# Reading an antibody interface against an ARMC9 CTLH-like protein

Our target is the ARMC9 CTLH-like domain-containing protein from Strongyloidea, possibly just one domain of it.

Target sequence: MSKHSVEFLCENARLTTVYETDMYRLYLVKCMESKRMDKCNQFFLKCASLTQNNPTWAEWFAFPYHPKPEGCQAYRKYYSHEWREIFVISLHNFVRIAIQSAPHELMDDFAVIAQYAFTTVLLSSFKILRLL

Starting antibody Fv, numbered sequentially along each chain: VH: QVQLVQSGAEVKKPGASVKVSCKASGYTFTSYLMHWVRQAPGQGLEWIGKIYPLDGGTHFNQKFEDRATLTVDRSTSTVYMELSSLRSEDTAVYYCAKMFMGSLDYWGQGTTVTVSS VL: DIQMTQSPSSLSASVGDRVTITCRTSGNVYGFVAWYQQKPGKAPKLLIYNAKLLQDAVPSRFSGSGSGTDYTLTISSLQPEDFATYYCQHSYGYDLTFGGGTKVEIK

Every structure and binding effect we discuss comes from computation rather than experiment.

## 1. VH F100L

We begin in CDR-H3 with F100L. In the parent sequence, our best design at any given point, VH Phe100 rests against Phe61 on a target helix.

The mutation is predicted to diminish binding sharply. Leucine finds no lasting contact, and its neighbor VH Met101 also loses hold of Phe61. Hydrophobicity alone seems insufficient here, so we keep phenylalanine.

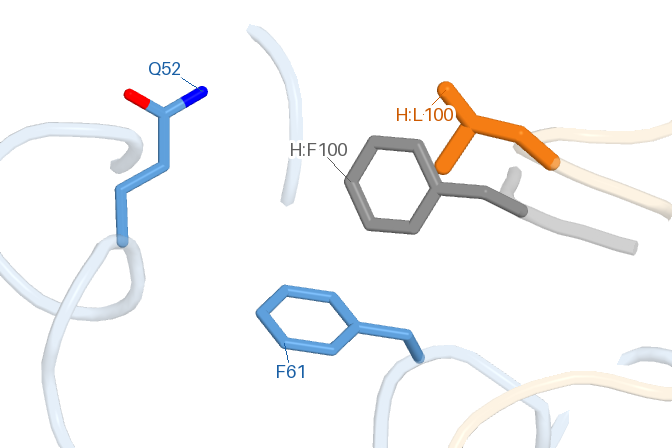
VH F100L beside target Gln52 and Phe61, with the old side chain in gray, the new one in orange and target residues in blue. The close-ups each come from a single predicted structure, whose polar contacts are dashed; some don't hold up in repeat predictions, and the text doesn't count them.

## 2. VH F100N

Now take F100N, which puts a small polar amide in place of the same ring that meets target Phe61.

This is predicted to be highly damaging. Asparagine makes no stable contact, and new hydrogen bonds elsewhere, to the target backbone at Ala58 and Lys35, do not compensate. Together with leucine, it suggests that Phe61 needs a broad aromatic partner.

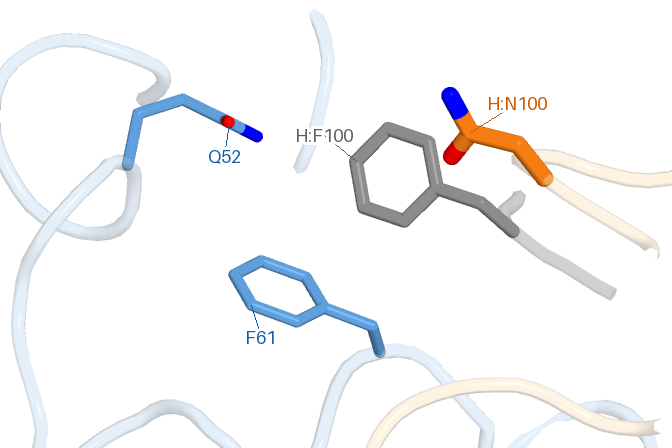
VH F100N with target Gln52 and Phe61.

## 3. VH Y52H

We move to CDR-H2 for Y52H. VH Tyr52 lies against the target's Ala62, His66 and Cys72, and hydrogen-bonds to Tyr75 and the backbone of Glu59.

Histidine is predicted to diminish binding greatly. Of those partners, it keeps only His66. Its smaller, more polar ring probably cannot fill this largely nonpolar space, and tyrosine stays.

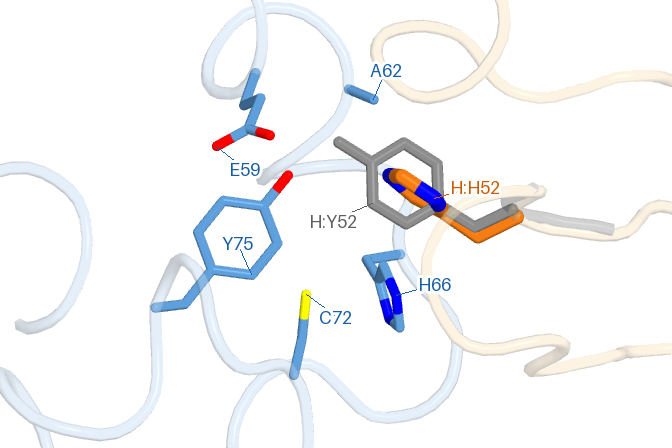
VH Y52H with target Glu59, Ala62, His66, Cys72 and Tyr75.

## 4. VH L33T

In CDR-H1, VH Leu33 leans on two helical target residues, Ala62 and Tyr65. L33T makes it shorter and adds a hydroxyl.

The change is predicted to be damaging. Threonine only grazes both partners, and although VH Tyr32 gains a contact with target Phe61, VH Phe100 loses its own. Leucine's nonpolar reach likely helps seat this region, so we retain it.

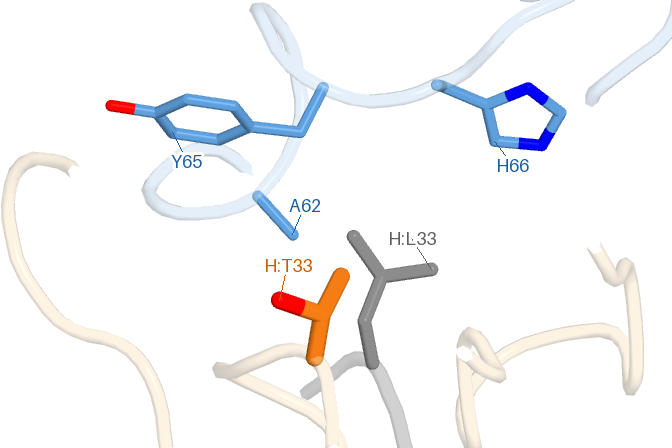
VH L33T with target Ala62, Tyr65 and His66.

## 5. VH Y52R

Return to VH Tyr52, with its ring among target Ala62, His66 and Cys72 and its hydrogen bonds to Glu59 and Tyr75. Y52R offers a long, positively charged side chain.

Arginine is predicted to be severely damaging. The complex cannot be modelled reliably, so we have no new contacts to inspect. A flexible, charged group is plausibly a poor substitute for a hydrophobic ring here.

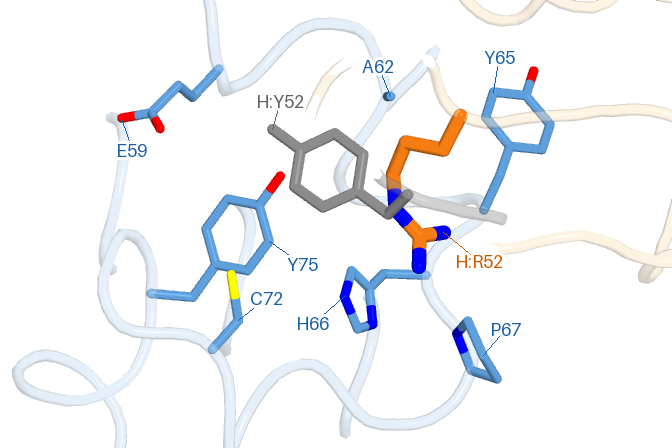
VH Y52R with target Glu59, Ala62, His66, Cys72 and Tyr75.

## 6. VH D55W

Also in CDR-H2, VH Asp55 hydrogen-bonds to His66 and touches Cys72, both in a target loop. D55W exchanges this small acid for the largest aromatic side chain.

It is predicted to diminish binding drastically. No trustworthy arrangement of the complex emerges, so any explanation is tentative. Tryptophan cannot accept a hydrogen bond as aspartate does, and it may crowd the loop. Aspartate remains.

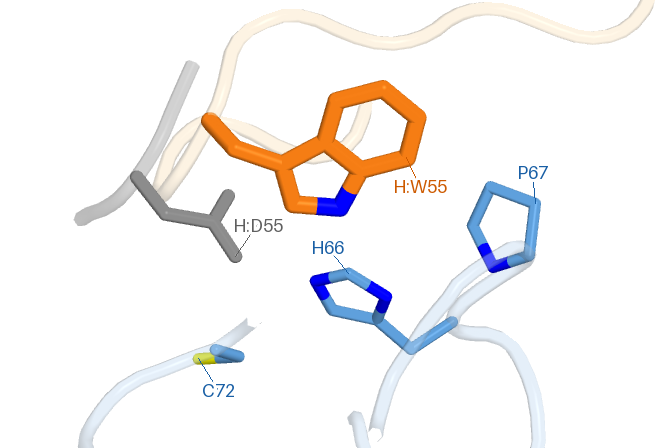
VH D55W with target His66, Pro67 and Cys72.

## 7. VH Y52F

Consider Y52F. It removes only the hydroxyl from VH Tyr52, the residue that hydrogen-bonds to target Glu59 and Tyr75 while touching Ala62, His66 and Cys72.

This mutation is predicted to boost binding, and it enters the parent sequence. Both hydrogen bonds disappear, but phenylalanine keeps the other three contacts and settles against Tyr75. Set beside histidine and arginine, it suggests that the six-membered hydrophobic ring is what matters. The hydroxyl's bonds may not repay the cost of taking it out of water.

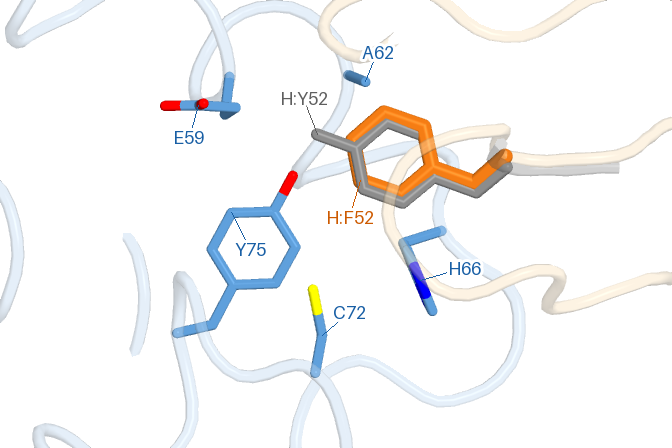
VH Y52F with target Glu59, Ala62, His66, Cys72 and Tyr75.

## 8. VL F32A

Over in CDR-L1, VL Phe32 spans the target's Met37, Asp38, Asn41 and Tyr65. F32A trims it to a methyl group.

The mutation is predicted to be tolerated, with essentially no change in binding. Yet alanine merely brushes Asn41. The contacts do not explain this, and we learn that a residue can touch a great deal without being essential. With nothing gained, the parent sequence keeps phenylalanine.

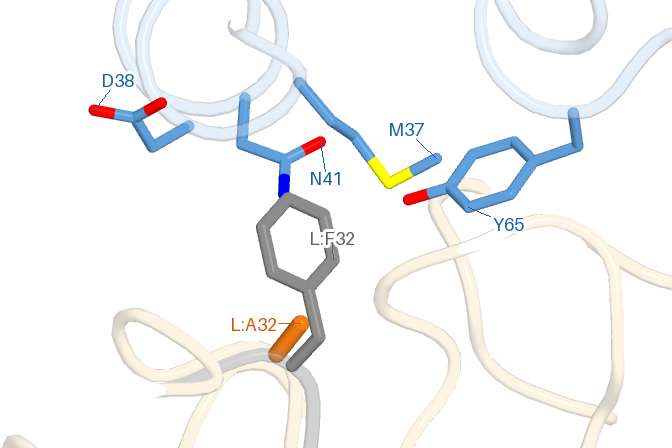
VL F32A with target Met37, Asp38, Asn41 and Tyr65.

## 9. VL S91L

VL Ser91, in CDR-L3, sits just within reach of target Met37 and Tyr65. S91L gives it a larger, hydrophobic side chain.

Binding is predicted to diminish steeply. Leucine does reach Tyr65, but VL Phe32 loses that residue and VL Tyr92 loses Met37. The added bulk probably disturbs the surrounding fit, so serine stays.

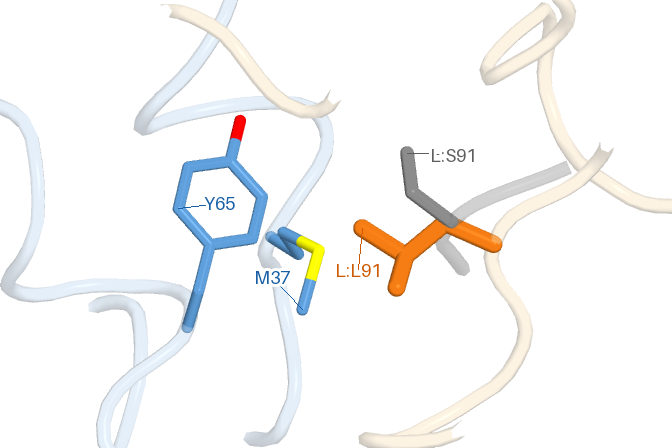
VL S91L with target Met37 and Tyr65.

## 10. VL F32K

With F32K, we put a positive charge where VL Phe32 meets target Met37, Asp38, Asn41 and Tyr65.

Lysine is predicted to be damaging and is not carried forward. It contacts only Asn41 and forms no salt bridge with Asp38. Since alanine is tolerated, losing the ring cannot be the whole explanation. More likely, an unpaired charge is costly beside this partly hydrophobic surface.

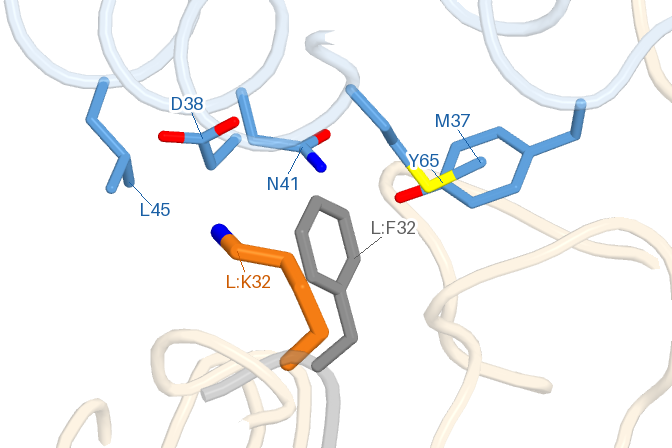
VL F32K with target Met37, Asp38, Asn41, Leu45 and Tyr65.

## 11. VL Y94Q

In the current parent sequence, VL Tyr94 of CDR-L3 lies along target Tyr65, His66 and Pro67, where a helix gives way to a loop. Y94Q replaces its ring with a flexible amide.

The swap is predicted to be advantageous, and it joins VH Y52F in the parent sequence. Glutamine gives up the ring's contacts and hydrogen-bonds to the backbone of His66. Loops often leave backbone groups available, and a well-placed polar partner seems to suit this one better than an aromatic surface.

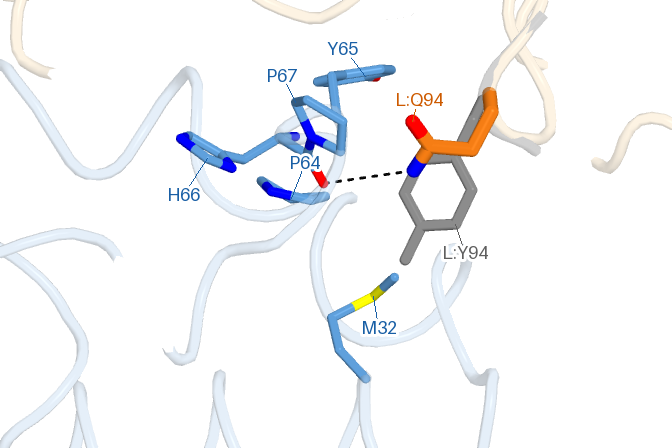
VL Y94Q with target Tyr65, His66 and Pro67.

## 12. VH S31A

Back in CDR-H1, VH Ser31 touches Ala58 and Glu59 on a target helix. S31A removes its hydroxyl.

Alanine is predicted to be tolerated, leaving binding about where it is. Both contacts persist, so the hydroxyl appears to contribute little. The parent sequence stays as it stands.

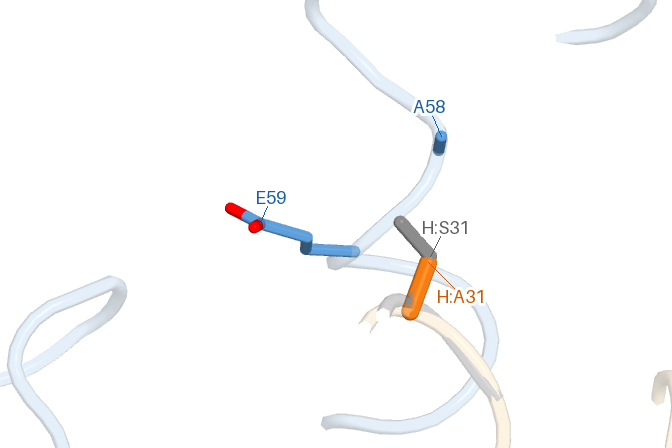
VH S31A with target Ala58 and Glu59.

## 13. VH G102L

VH Gly102, in CDR-H3, uses its backbone to hydrogen-bond with target Tyr65. G102L adds a branched side chain where there is none.

This is predicted to be very damaging, and the antibody can no longer be placed on the target with confidence. Leucine may lack room, or the loop may need a backbone shape that glycine adopts more easily. We keep glycine.

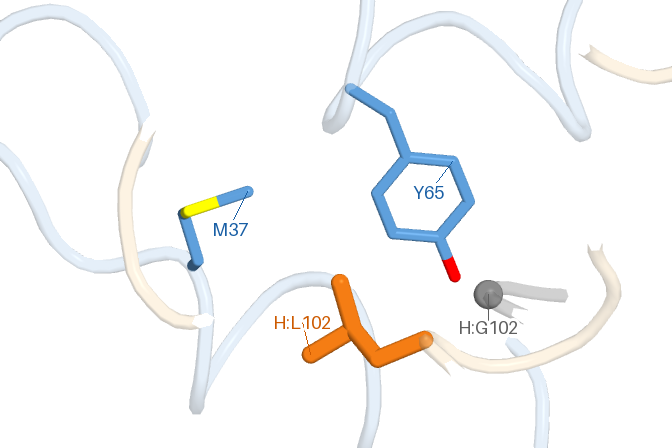
VH G102L with target Met37 and Tyr65.

## 14. VH D55E

D55E preserves the charge of VH Asp55 but lengthens it by one carbon. Recall that the aspartate hydrogen-bonds to target His66 and touches Cys72.

Glutamate is predicted to diminish binding, though less severely than tryptophan. It still meets Cys72 but loses the bond to His66. Both results suggest that this site needs a short acceptor at the right distance, so aspartate stays.

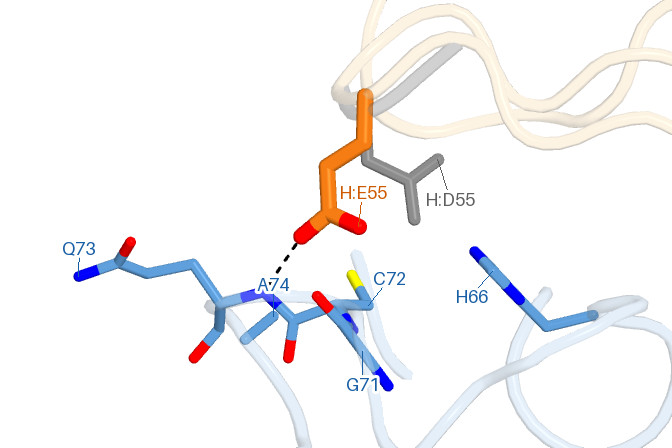
VH D55E with target His66, Cys72 and Ala74.

## 15. VH S31K

S31K places a long, positive side chain where VH Ser31 touches target Ala58 and the acidic Glu59.

The mutation is predicted to be neutral, and we retain serine. Lysine keeps both contacts and adds a salt bridge with Glu59. That pairing may gain only about as much as it costs in lost hydration and flexibility. With alanine also tolerated, this position looks permissive.

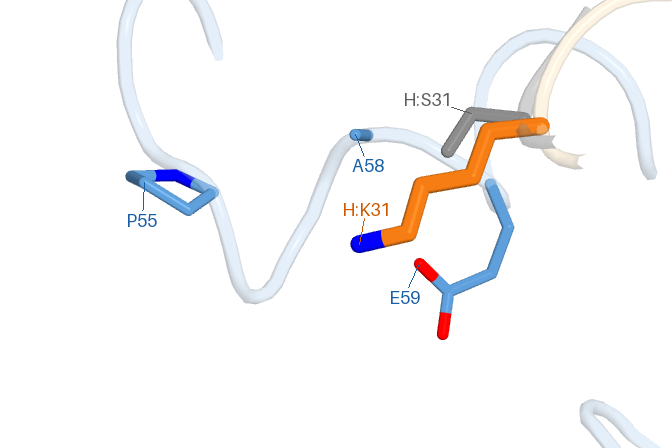
VH S31K with target Pro55, Ala58 and Glu59.

## The resulting design

The best design overall carries VH Y52F / VL Y94Q. Its interface is modelled with confidence, and it is predicted to bind better than the starting antibody.

Final sequence: VH: QVQLVQSGAEVKKPGASVKVSCKASGYTFTSYLMHWVRQAPGQGLEWIGKIFPLDGGTHFNQKFEDRATLTVDRSTSTVYMELSSLRSEDTAVYYCAKMFMGSLDYWGQGTTVTVSS VL: DIQMTQSPSSLSASVGDRVTITCRTSGNVYGFVAWYQQKPGKAPKLLIYNAKLLQDAVPSRFSGSGSGTDYTLTISSLQPEDFATYYCQHSYGQDLTFGGGTKVEIK

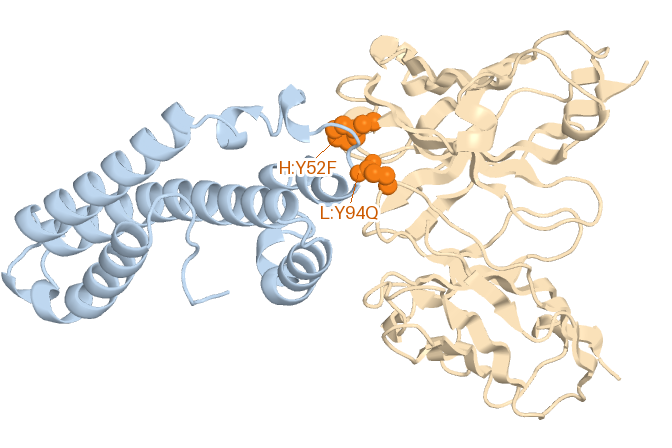
The whole final complex, with the target in pale blue, the antibody in pale orange and the side chains of VH Y52F / VL Y94Q as orange spheres.

## What this target wants from a binder

The predictions favor hydrophobic side chains of particular shapes on the heavy chain. That means phenylalanine at VH 100 against target Phe61, phenylalanine at VH 52 among Ala62, His66, Cys72 and Tyr75, and leucine at VH 33 across Ala62 and Tyr65. VH Lys50, Met99 and Met101 also contact the target, but no design here tests them.

Around target Tyr65 and His66, the predictions favor precisely placed hydrogen bonds. VH Asp55 meets His66, VL Gln94 meets that residue's backbone, and the backbone of VH Gly102 meets Tyr65.

There appears to be freedom at VH 31, and VL 32 accepts alanine as well as phenylalanine. The predictions argue against added bulk at VH 55, VH 102 and VL 91, positive charge at VH 52 and VL 32, and smaller side chains that lose the contacts of VH 33, VH 52 or VH 100.